The target is the nitrogen fixation protein NifX from Paenibacillaceae.

Target sequence: MKVAFASKDGKRIDAHFGQCSSFSIFELKEEKYRWLESRTVHADSDTDEHDIRVARRVESIGDCTLLFVSSIGNDAVKQLMKDGIMILKVEPESEVIPQMDGLLNLLRERPPLWLVKAARRAGEWSD

Starting binder sequence: SEEEKERLREILRKGGVSEKIIDEIIRKASEPNARYNVQQLIDILEAIPPEDIKEVAEFLLKLMQ

Structure prediction before any mutation:
Amino acid sequence: MKVAFASKDGKRIDAHFGQCSSFSIFELKEEKYRWLESRTVHADSDTDEHDIRVARRVESIGDCTLLFVSSIGNDAVKQLMKDGIMILKVEPESEVIPQMDGLLNLLRERPPLWLVKAARRAGEWSD
Amino acid sequence: SEEEKERLREILRKGGVSEKIIDEIIRKASEPNARYNVQQLIDILEAIPPEDIKEVAEFLLKLMQ
């Protein structure tokens, strides 16, 4: 299962989804997680409309199951949910690693059914 | 808007959420700087299977606390 963070530096969740310049990507597998990459979003043109900026970012994390973000607009939420990407909103400047630790702990102890279903779907397509 | 709130109530009732919890969800989503606003909750809950609505709604409420 891949998890995306709207984070410029990979440490803090600090960017509005529609303005985010990069995503930090983690893989959660076999009760462990590892950092995979920093995904740089292709630069916006000054003439790009809002919906194109949103679509670019949605596409850049299209292989992910979860998104952690501090700020996101309604149209981006709608598009991500159509792609089966759950949105976990956190306080601005929340730290990335504590969120991954919390997610791993949730999966170990009392995983919600929706999260188990999401992880199962990701396992089928991630191979 | 009141139309969005009523839509959210309808979704939550069909998902089996108690009226007390529905009221709390709408109250939290209506606050300034709400973690999830009413429209965002509608869009999230409409995209998940009906049998999962109660669990997801209660999980999101915990995040809004």

All structures and binding outcomes described here are computed predictions, not measurements.

## Glu55 and Leu63

What happens if the binder's fourth helix takes two changes, Glu55 to Val and Leu63 to Ile? The design underperforms in silico, so the starting binder remains the parent sequence.

Glu55 lies against target Pro112, Leu113 and Trp114 and hydrogen-bonds to the backbone of the latter two. Valine's side chain cannot form those bonds and only grazes Trp114, while position 63 makes marginal contact either way. Losing the glutamate is the likelier cause, though the changes are not separated.

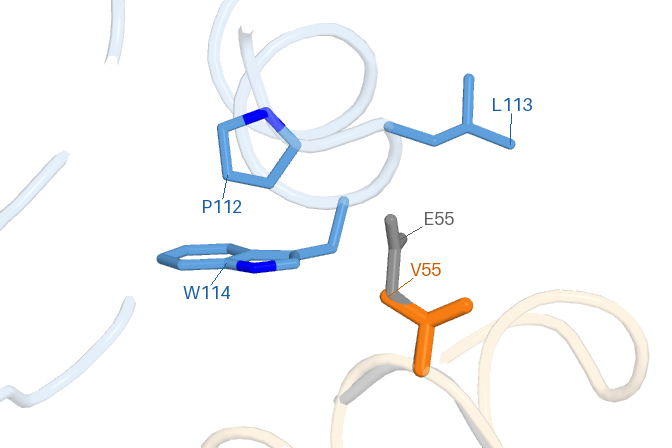
Glu55 to Val beside target Pro112, Leu113 and Trp114, with the old side chain gray, the new one orange and target residues blue. Dashes in these pictures mark polar contacts in a single prediction; a bond that most other predictions lack is treated as absent in the text.

## Asp43

Does reversing a charge in the third helix, Asp43 to Arg, matter? It is predicted to be tolerated, without benefit, and is not kept.

Both side chains rest against target Lys78, and binder Gln39 gains a hydrogen bond to target Asn74. Even beside a lysine, the sign of this charge seems to matter little.

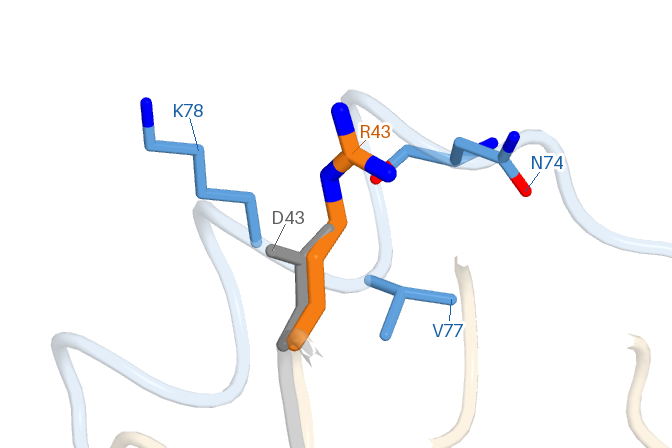
Asp43 to Arg near target Asn74, Val77 and Lys78.

## Ala47 and Glu55

How does the binder fare with Ala47 to Asp in the third helix and Glu55 to Leu in the fourth? The pair is predicted to be severely damaging and is discarded.

No reliable bound arrangement emerges, so only the old contacts offer clues. Aspartate puts a charge where alanine meets the target's nonpolar Met81, and leucine cannot reproduce Glu55's hydrogen bonds. Either or both could be responsible.

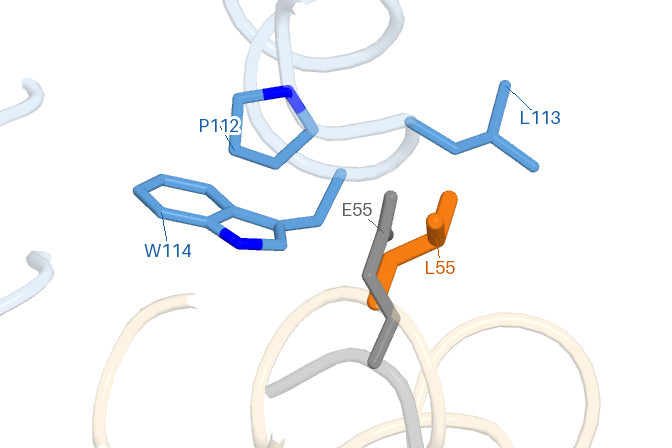
Glu55 to Leu with target Pro112, Leu113 and Trp114.

## Leu63

What does Leu63 to Arg do, near the binder's C-terminus? This design outperforms the parent sequence in silico and takes its place.

Leucine only brushes target Leu88, whereas arginine settles against it and hydrogen-bonds to the backbone of target Lys89. A long aliphatic stem ending in hydrogen-bond donors probably suits this pairing of a nonpolar side chain and accessible backbone.

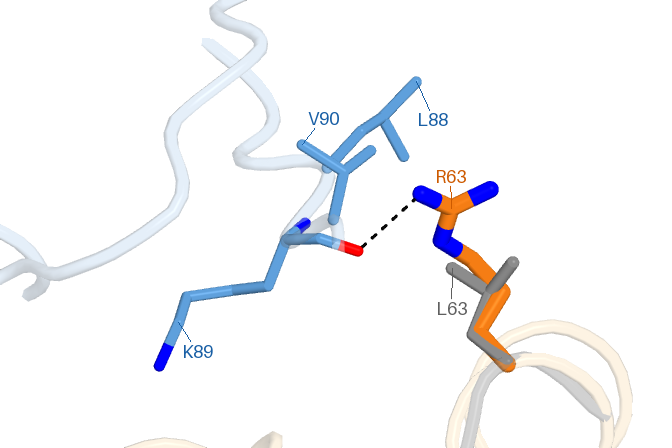
Leu63 to Arg alongside target Leu88, Lys89 and Val90.

## Tyr36

What about Tyr36 to Arg, in the loop before the third helix? It underperforms by a wide margin in silico, and tyrosine stays.

Tyr36 hydrogen-bonds to the backbone of target Ile87 and Lys89 and leans on Lys89. The variant cannot be placed on the target with confidence. Plausibly, the rigid ring positions those bonds in a way that flexible arginine cannot, and a positive charge may be unwelcome beside the lysine.

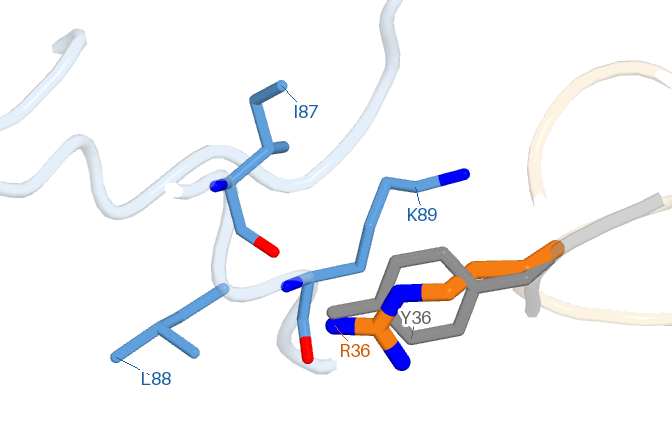
Tyr36 to Arg, overlaid on the parent sequence's pose, with target Ile87, Leu88 and Lys89.

## Arg35

In the same loop, what follows from Arg35 to Leu? The change is predicted to be tolerated, leaving the parent sequence as it is.

Leucine keeps the backbone hydrogen bond and packing with target Lys89, but trades a salt bridge to target Glu91 for contact with neighboring Val90. Binder Glu51 also loses its salt bridge to target Lys117. The new nonpolar contact may offset these losses, or the bridges may contribute little.

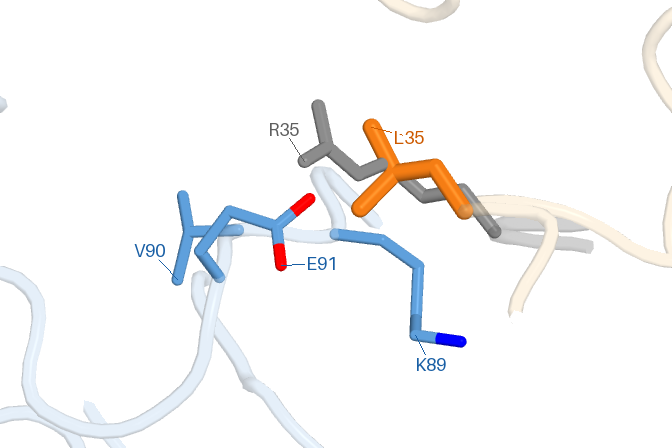
Arg35 to Leu beside target Lys89, Val90 and Glu91.

## Glu51 and Asp52

What is the effect of Glu51 to Gly with Asp52 to Gly, early in the fourth helix? Together they are predicted to be highly damaging, and neither is kept.

Both acids form salt bridges with target Lys117, while the glycines make no lasting contact. Glycine also tends to loosen helices, so the cost may combine lost charge pairing with a less stable fold.

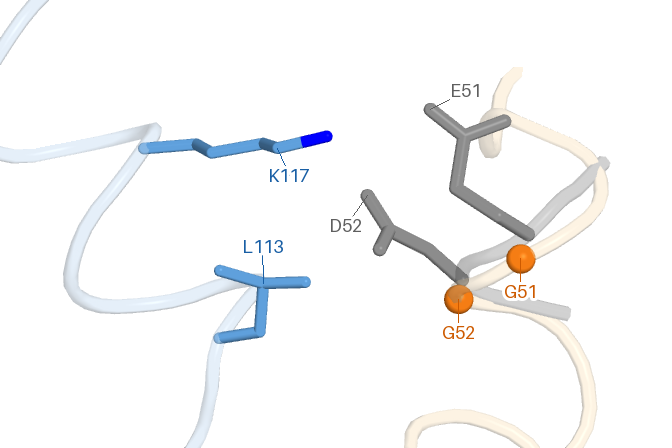
Glu51 to Gly and Asp52 to Gly near target Leu113 and Lys117.

## Arg35 and Val56

What if Arg35 to Leu comes with Val56 to Ile in the fourth helix? The design performs about as well as the parent sequence in silico and is not adopted.

Leu35 again exchanges target Glu91 for Val90. Isoleucine keeps valine's contact with target Trp114 and reaches target Met86 as well, but the extra contact brings no evident gain.

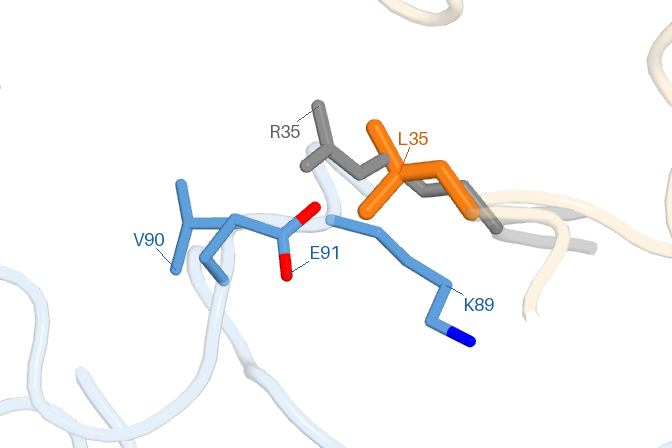
Arg35 to Leu in this pair, with target Lys89, Val90 and Glu91.

## Ile53

Does shortening a side chain in the fourth helix, Ile53 to Val, make a difference? The predicted effect is neutral, and isoleucine remains.

Neither residue touches the target consistently, and the binder appears to accommodate the loss of one carbon.

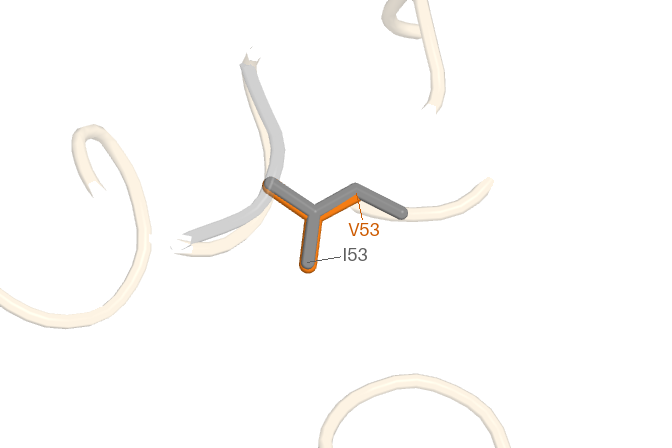
Ile53 to Val, with no target residue near enough to draw.

## Phe59

How does Phe59 to Lys, farther along that helix, turn out? It is predicted to be very damaging and is dropped.

The phenylalanine ring sits against target Leu88 and Trp114, and with lysine there is no dependable model of the complex. The likely problem is that a flexible, charged chain replaces a broad nonpolar surface, in a spot where the charge would have to shed water.

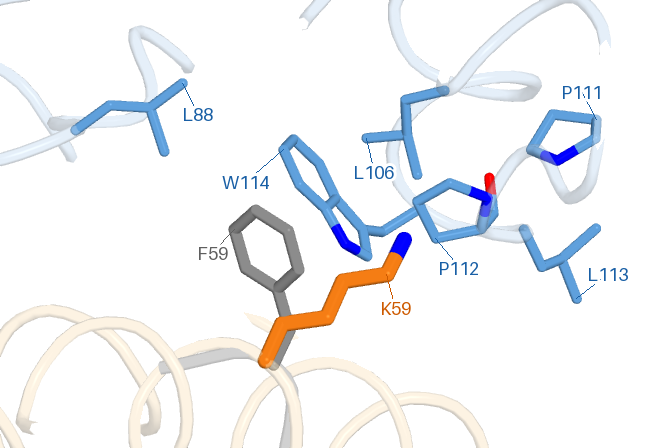
Phe59 to Lys, overlaid on the parent sequence's pose, amid target Leu88, Leu106, Pro111, Pro112, Leu113 and Trp114.

## Arg35 and Asp43

What comes of pairing Arg35 to Leu in the loop with Asp43 to Leu in the third helix? The combination is predicted to be advantageous, and both changes join Arg63 in the parent sequence.

Leu35 meets target Val90 as before. Where Asp43 contacts only target Lys78, Leu43 spans Asn74, Val77 and Lys78 on that helix. Binder Phe59 gains contact with target Leu106, while binder Asn37, Gln39 and Gln40 lose interactions with target Asn74.

Since Arg35 to Leu alone is neutral, the gain points to Leu43, at least in the company of Leu35. Arginine at 43 brings no benefit, which suggests that nonpolar packing matters more than removing the acid.

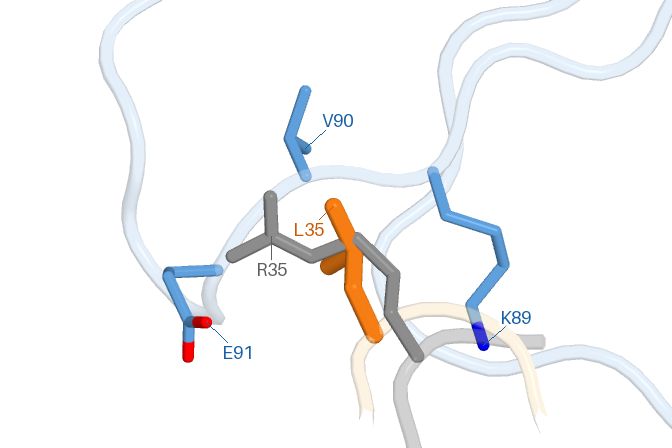
Arg35 to Leu, one change of this pair, by target Lys89, Val90 and Glu91.

## Val56

How does Val56 to Ile behave alone in the new parent sequence? It is predicted to be tolerated but no better, so valine stays.

Isoleucine again adds target Met86 to the existing contact with target Trp114. Valine apparently already supplies what this position needs.

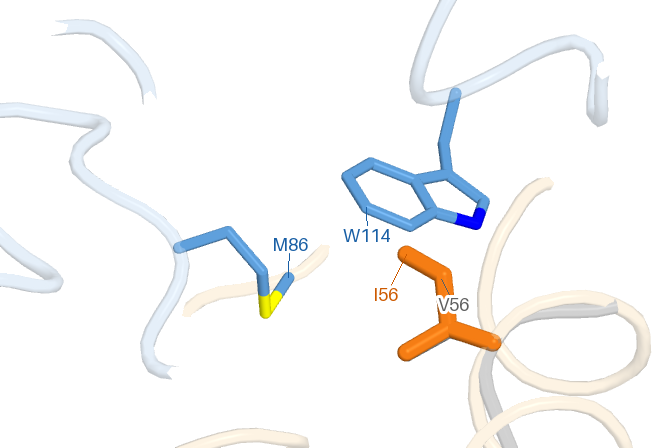
Val56 to Ile with target Met86 and Trp114.

## Ser1

What does Ser1 to Gly do at the binder's N-terminus? The design outperforms in silico and becomes the parent sequence.

Neither residue has a stable contact with the target, so the contacts do not explain this result.

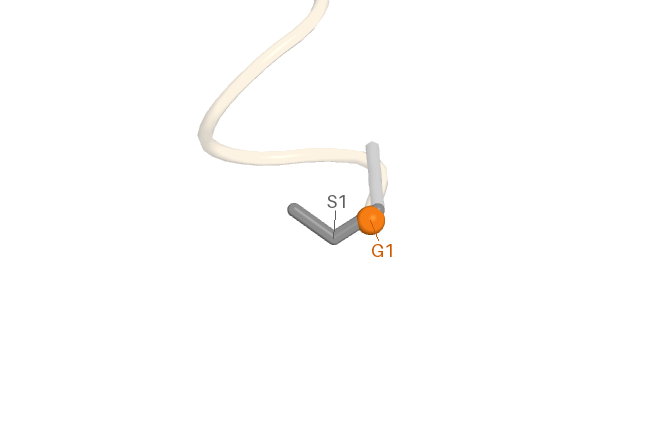
Ser1 to Gly, with no target residue close enough to show.

## Leu35

How does the loop respond to Leu35 to Trp? The change is predicted to be damaging, and leucine is retained.

Tryptophan preserves the interactions with target Lys89 and Val90 and also reaches Glu91. Binder Gln40 gains a hydrogen bond to target Asn74, and binder Ile44 meets target Val77. These additions do not account for a decline; perhaps the bulky, rigid ring fits the loop less comfortably than leucine or flexible arginine.

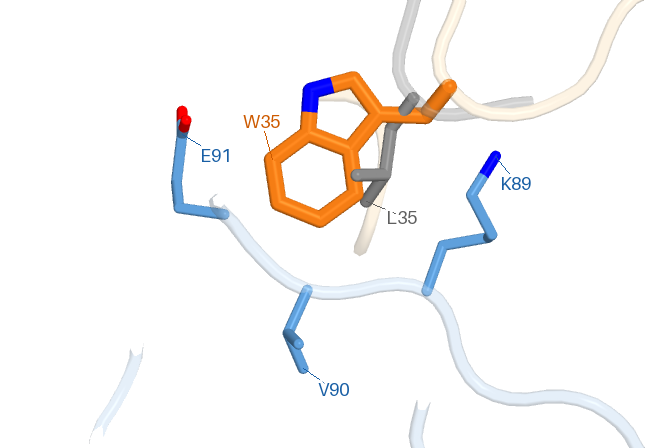
Leu35 to Trp beside target Lys89, Val90 and Glu91.

## Leu35 and Val56

What results from Leu35 to Phe together with Val56 to Leu? This design underperforms the parent sequence in silico and is set aside.

Phe35 adds contact with target Glu91 and Leu56 with target Met86. Binder Gln40 again bonds to target Asn74, but binder Ile44 shifts from target Met86 to Val77, and binder Glu55 no longer rests against target Trp114. The result echoes that of tryptophan at 35, although Leu56 may also disturb its neighbors, and the two effects cannot be separated.

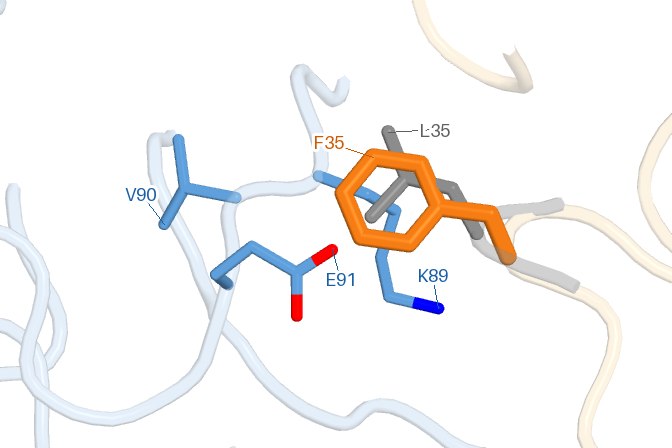
Leu35 to Phe near target Lys89, Val90 and Glu91.

## Asp52

What happens with Asp52 to Pro in the fourth helix? It is predicted to be damaging, so aspartate stays.

The salt bridge to target Lys117 disappears, and proline makes no persistent contact in return. As with the glycine pair, both lost charge pairing and a disturbed helix are possible causes.

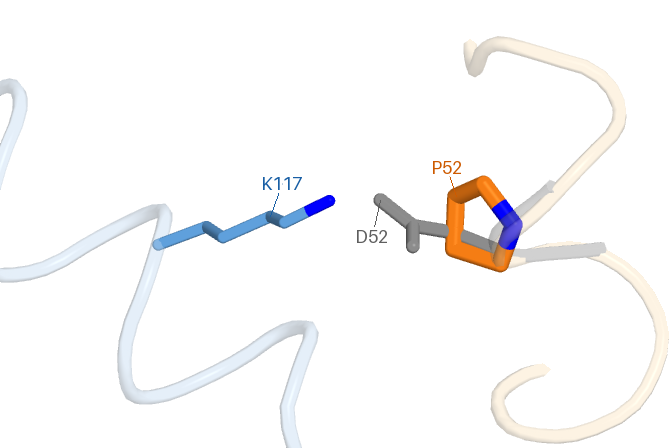
Asp52 to Pro with target Lys117.

## What NifX wants from a binder

The best design overall carries Ser1 to Gly, Arg35 to Leu, Asp43 to Leu and Leu63 to Arg. It far outperforms the starting binder in silico, and its interface is predicted with confidence.

Final binder sequence: GEEEKERLREILRKGGVSEKIIDEIIRKASEPNALYNVQQLILILEAIPPEDIKEVAEFLLKRMQ

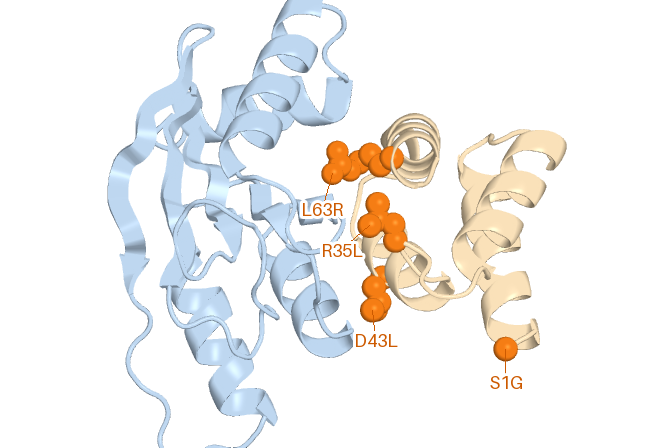
The whole final complex, with the target pale blue, the binder pale orange and side chains that differ from the start as orange spheres.

The predictions favor a nonpolar center. Binder Leu43 lies along target Asn74, Val77 and Lys78, while binder Ile44 and Ala47 meet target Met81. Valine or isoleucine at 56 sits against target Trp114, and the binder's aromatic Phe59 spans target Leu88, Leu106 and Trp114.

Around that center, they favor hydrogen bonds to the target's backbone: from binder Tyr36 to Ile87 and Lys89, from binder Arg63 to Lys89, and from binder Glu55 to Leu113 and Trp114. An acid at 52 pairs with target Lys117, and position 35, which bonds through its own backbone, accepts leucine or arginine.

The predictions disfavor a positive charge in place of Tyr36 or Phe59, aromatic rings at 35, and glycine or proline in place of the acids early in the fourth helix. Nonpolar replacements for Glu55 and an acid at 47 also look risky, though both appear only alongside other changes. Added contact alone does not ensure better predicted binding, as the larger side chains at 35 and 56 show.